The target is Protein yippee-like, from Eukaryota.

Target sequence: MGKEFQEYLNCSQIYACEVCKAHLTSQSQLISKTFSGRFGRAFLFKTVINSKLGNPEEKILLSGLYIVRDLFCKSCDLLIGWKYDKAYEESQKYKEGKFILERNQIIKLEWDT

Starting minibinder sequence: GLKFSGNRATFVLPADEGALKRIPRIVAQARKALEELLSDLSPEERKRLVDNTAKRLEKALKRYVKNGISVTIIVEAVGNKVEFRLLN

The two are predicted to dock like this:
Amino acid sequence: MGKEFQEYLNCSQIYACEVCKAHLTSQSQLISKTFSGRFGRAFLFKTVINSKLGNPEEKILLSGLYIVRDLFCKSCDLLIGWKYDKAYEESQKYKEGKFILERNQIIKLEWDT
Amino acid sequence: GLKFSGNRATFVLPADEGALKRIPRIVAQARKALEELLSDLSPEERKRLVDNTAKRLEKALKRYVKNGISVTIIVEAVGNKVEFRLLN
């Protein structure tokens, strides 16, 4: 518990749940800001903490077929994005195991020195 | 075409005796919506994306129906982004 907070608190730029402010990930985990979600823009991250996953479901996007799971804030149950479990298109395999956070469901926190 | 409430359209494909015959109409409706949503793309890129997406949708719907599984299709569209969620 304290070890996880210290890991993300050592970063100057953290993304947190919009509602409860639980730390979810950091700027260093950001892969891309050019995604779209159900609520507008979305960001792709390598890892997300303090979260829980829903059931797998099939999703068909312009880029291909995927198996995804909804991603929820563990603390307040806010639907914050999804995790890519499987990407069937070879060009999209880099998404497997990665997390989408919806921009409108998160806030960026910057820590002073 | 598809009737959206806000940015979402929902319909059910029951896995009954006529389900396979309904799939071409559903796919045609999806194709029409995709053509409109992607109208800003070049004709070649639009055709490729529409054809590929429609083919994936058709294959998935046939798989569900052939396995006797009714499926709910949720289509969400924001700007030129569209996704199809298939729930059973």

All structures and effects described here are computed predictions, and none has been measured in an experiment.

## Mutant 1

On this prediction, T53->F + L57->Y + F84->M in the binder would make binding far weaker. In the starting design, all three residues lie near target I60: T53 and L57 on helix 2, and F84 on strand 4, whose backbone pairs with the target's. The mutant cannot be placed reliably, so its contacts are unknown. Two new aromatic rings may crowd this patch, but no single mutation can be blamed. The starting design remains the running best.

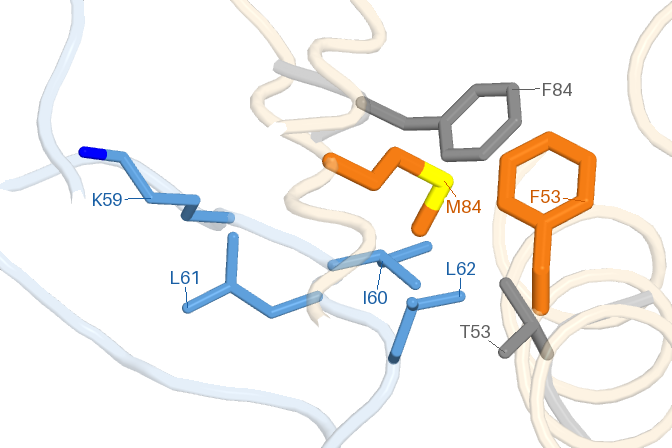
F84->M and T53->F, overlaid on the earlier pose near target K59, I60, L61 and L62, with old side chains gray, new ones orange and target residues blue. These views use one predicted model apiece and draw its polar contacts as dashes; the text goes by what most predictions agree on, which may be fewer bonds.

## Mutant 2

Per the model, binding after K81->M, relative to the running best, moves sharply upward. On binder strand 4, the lysine rests against target S36, whereas methionine reaches target G37, R38 and W82. An uncharged, flexible side chain probably suits the tryptophan ring and avoids placing a positive charge near the arginine. Among other shifts, binder L49 meets target L62, binder R56 hydrogen-bonds to that leucine's backbone, and binder V78 replaces E76 against target R38. The mutation is carried forward.

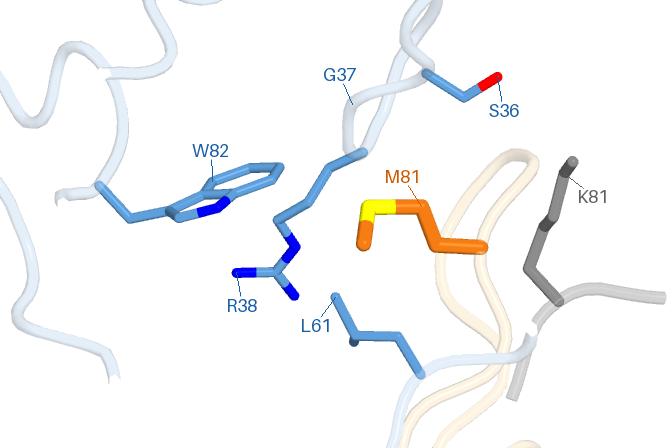
K81->M near target S36, G37, R38, L61 and W82, with the old binder overlaid on the new pose.

## Mutant 3

L49->F + M81->A + F84->W is expected to weaken the complex with the target severely. No dependable bound arrangement emerges. Alanine is presumably too short to keep the contacts of binder M81, and the larger rings may fit poorly against target L62 and I60, but these effects cannot be separated. The running best is unchanged.

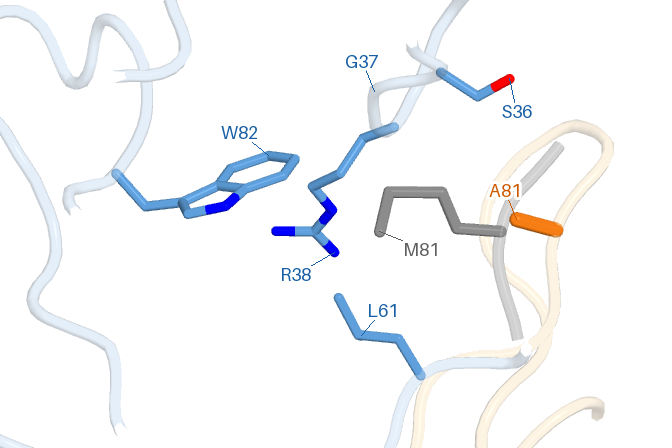
M81->A, overlaid on the earlier pose near target G37, R38 and W82.

## Mutant 4

F84->I in the binder is expected to raise affinity for the target. Both residues lie against target I60 and share a backbone hydrogen bond with it, so the contacts do not explain the gain. Isoleucine is smaller and favors strand conformations, which may suit this position on strand 4. The mutation joins K81->M in the running best.

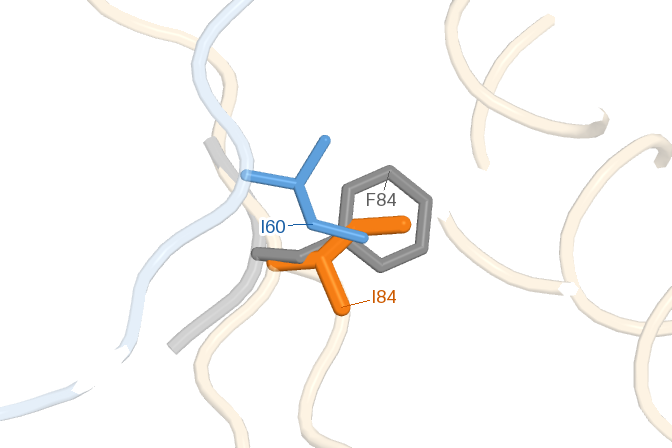
F84->I beside target I60.

## Mutant 5

On this prediction, L49->H would make binding essentially no different. On binder helix 2, histidine leans on target L62 as leucine does, suggesting that this contact tolerates a more polar side chain. The running best keeps L49.

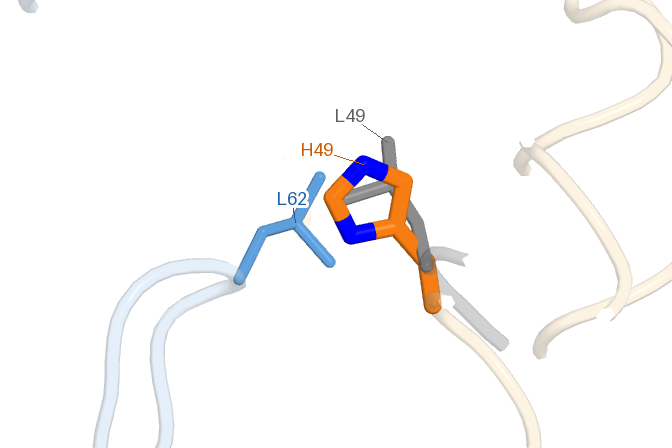
L49->H beside target L62.

## Mutant 6

Per the model, binding after L49->I + R56->K + G79->S falls far below the running best. On binder helix 2, I49 still contacts target L62, and K56 keeps the salt bridge to target E89 but loses arginine's hydrogen bonds to the backbone of target L62 and S63. In the binder loop, S79 meets target F39, while neighboring N80 loses its backbone hydrogen bond with target R38. Either loss could contribute, and new salt bridges to R38 apparently do not compensate. None of the mutations is kept.

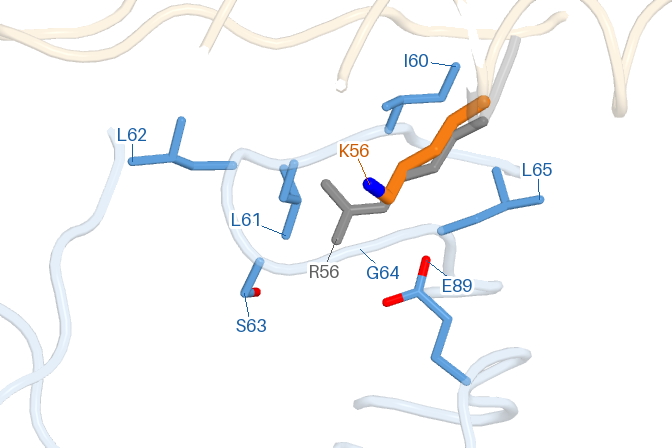
R56->K near target I60, L62, S63, G64 and E89.

## Mutant 7

L38->A is expected to weaken the complex with the target. The leucine on binder helix 1 sits against target L62, whereas alanine makes no lasting contact. Binder M81 and L86 also lose touch with target L61 and I60, respectively, suggesting that L38 supports a wider hydrophobic cluster. The leucine stays.

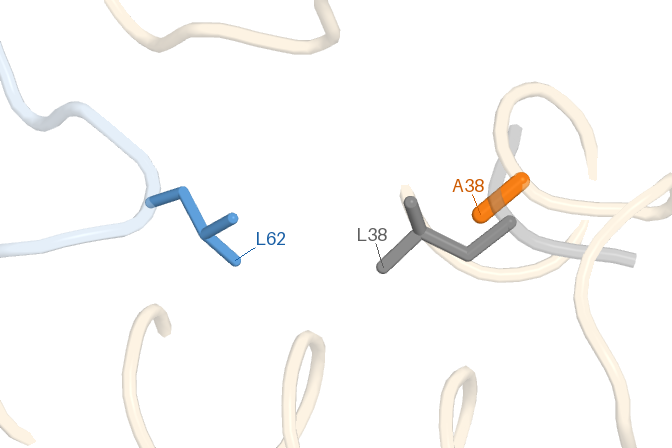
L38->A beside target L62.

## Mutant 8

R56->H in the binder is expected to lower affinity for the target. Histidine still touches target I60, G64 and E89 and adds L65. However, the salt bridge to E89 becomes a hydrogen bond, and the bonds to the backbone of target L62 and S63 disappear. Arginine's reach, charge and multiple donors probably let it serve these partners together. R56 is retained.

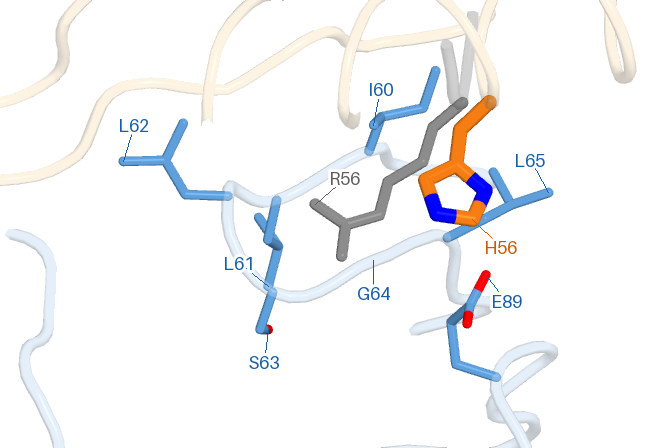
R56->H near target I60, L62, S63, G64, L65 and E89.

## Mutant 9

On this prediction, L41->Y + L49->H + K59->F would make binding stronger. On binder helix 2, K59 has no persistent partner, whereas F59 lies against target L65. Binder H49 keeps the contact with target L62, which Y41 now grazes from a binder loop. Since L49->H alone changes little, the added hydrophobic contact of F59 is a plausible contributor, although no mutant isolates it. All three mutations are carried forward.

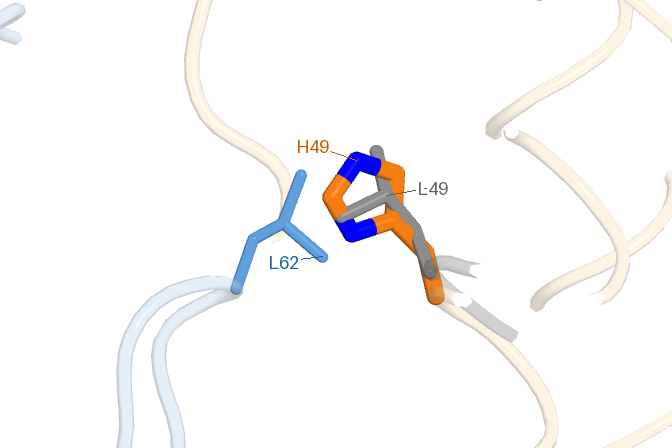
L49->H beside target L62.

## Mutant 10

Per the model, binding after E83->D moves neither up nor down appreciably. The shorter acid on binder strand 4 keeps the salt bridge with target K59 and also touches target L61. Either length appears able to present the charge. The running best keeps E83.

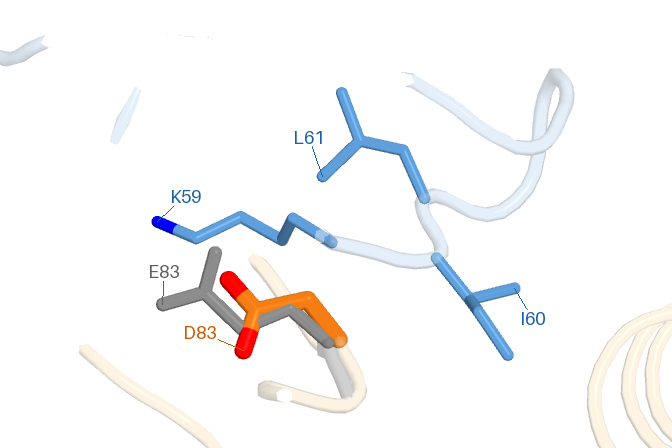
E83->D near target K59, I60 and L61.

## Mutant 11

N80->E is expected to leave the complex with the target about as stable as before. This binder loop residue keeps its backbone hydrogen bond with target R38, an interaction that does not directly involve the side chain. Glutamate adds a hydrogen bond to the backbone of target G40 without evident benefit and is not adopted.

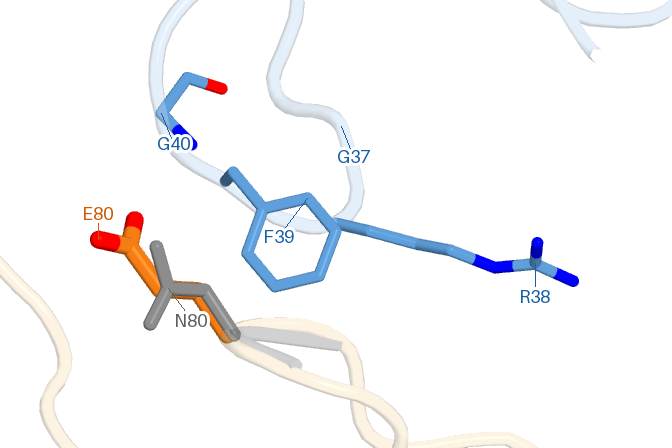
N80->E near target G37, R38, F39 and G40.

## Mutant 12

V78->S in the binder is expected to leave affinity for the target largely intact. Valine on strand 3 rests against target R38, while serine only brushes it, so this contact seems to contribute little. The running best keeps V78.

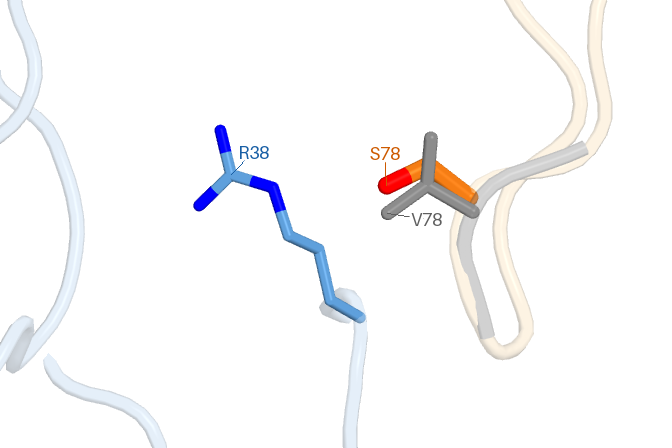
V78->S beside target R38.

## Mutant 13

On this prediction, R56->Y + M81->F + R85->K would make binding weaker. Binder Y56 hydrogen-bonds to target E89 but gives up the salt bridge and the bonds to the target backbone. Binder F81 trades target L61 for S36, and binder K85 loses the salt bridge with target E57. The losses at position 56 resemble those with histidine, but any of the mutations may contribute. None is kept.

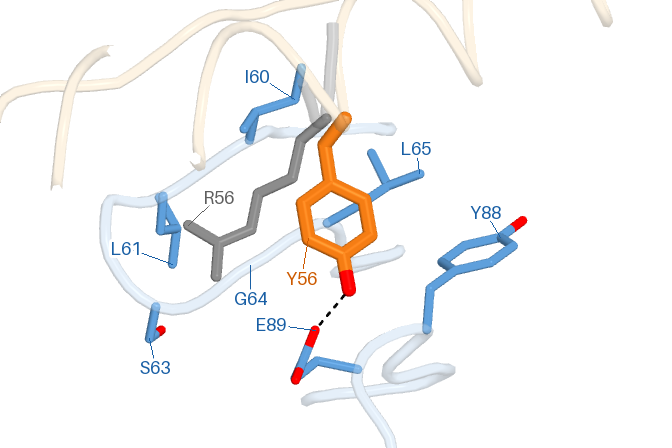
R56->Y near target I60, S63, G64, L65, Y88 and E89.

## Mutant 14

Per the model, binding after L38->E + M81->Q + L87->Y moves steeply downward from the running best. Binder E38 loses target L62, as alanine does, and binder Y87 only skims target E57. Binder Q81 hydrogen-bonds to the backbone of target S36 and G37 but no longer reaches L61 or W82. Lost hydrophobic contact is a likely cause, though each mutation's share is unknown. The running best stands.

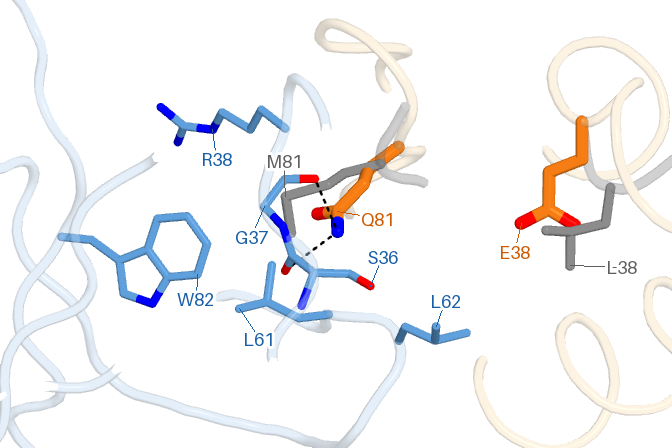
M81->Q and L38->E near target S36, G37, R38, L61, L62 and W82.

## Mutant 15

T53->M + R56->Y + G79->D is expected to weaken the complex with the target. Binder M53 settles against target I60, L61 and L62, and binder D79 against target R38, where the previous residues make only glancing contact. Binder Y56 again lacks arginine's salt bridge and its bonds to the target backbone, which may outweigh the added packing. The mutations are not carried forward.

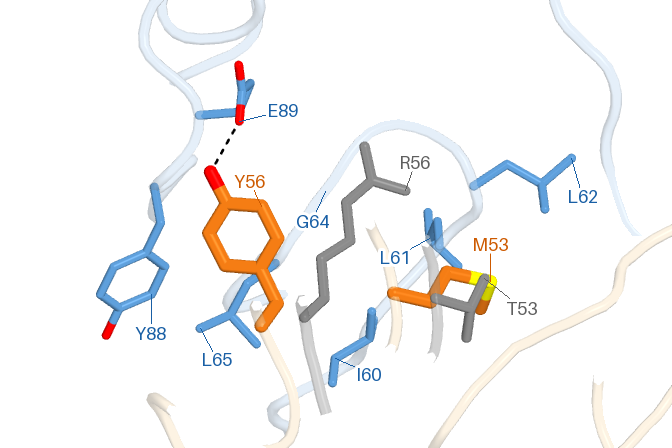
R56->Y and T53->M near target I60, L61, L62, G64, L65 and E89.

## Mutant 16

Y41->Q + R56->A + V78->L in the binder is expected to lower affinity for the target. Binder Q41 still grazes target L62, and binder L78 still meets target R38. Binder A56 keeps only target I60 and loses all of arginine's polar interactions, making it the likeliest cause, though it is not tested alone. The running best is unchanged.

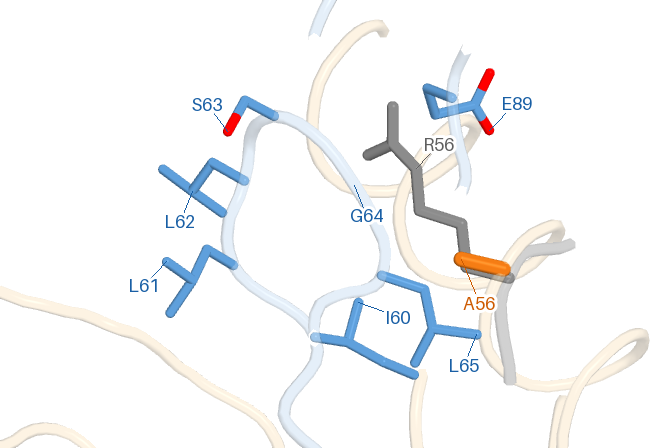
R56->A near target I60, L62, S63, G64, L65 and E89.

## Final design and target preferences

The best design overall is mutant 9, which carries L41->Y + L49->H + K59->F + K81->M + F84->I and is predicted to bind far better than the start, with a confidently modelled interface.

Final sequence: GLKFSGNRATFVLPADEGALKRIPRIVAQARKALEELLSDYSPEERKRHVDNTAKRLEFALKRYVKNGISVTIIVEAVGNMVEIRLLN

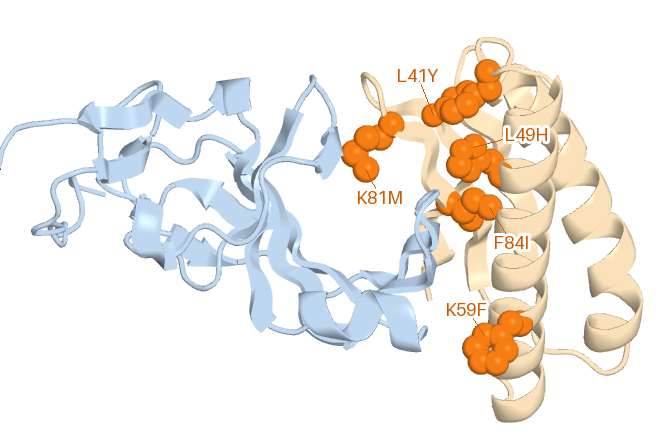
The final complex, with the target pale blue, the binder pale orange and side chains that differ from the start shown as orange spheres.

The predictions favor a binder whose strand 4 pairs, through the backbones of positions 84 and 86, with target I60 and E58, surrounded by well-fitting hydrophobic side chains. Single mutations support methionine at binder position 81, near target W82 and R38, isoleucine at 84 against target I60, and leucine at 38 against target L62. Phenylalanine at binder position 59 and tyrosine at 41 are favored only as part of a combination.

Among polar residues, the clearest predicted preference is arginine at binder position 56, which links target E89 with the backbone of target L62 and S63. The favored design also keeps salt bridges from binder R63, E83 and R85 to target E58, K59 and E57, respectively, with either acid serving at 83. Binder positions 49, 78 and 80 tolerate the single substitutions tried.

The predictions argue against replacing binder R56, shortening L38 or placing lysine at 81. Less certainly, because the evidence comes from combined mutations, they also disfavor a charge at 38, a small or polar residue at 81, and larger aromatic side chains at 53, 57 and 84 around target I60.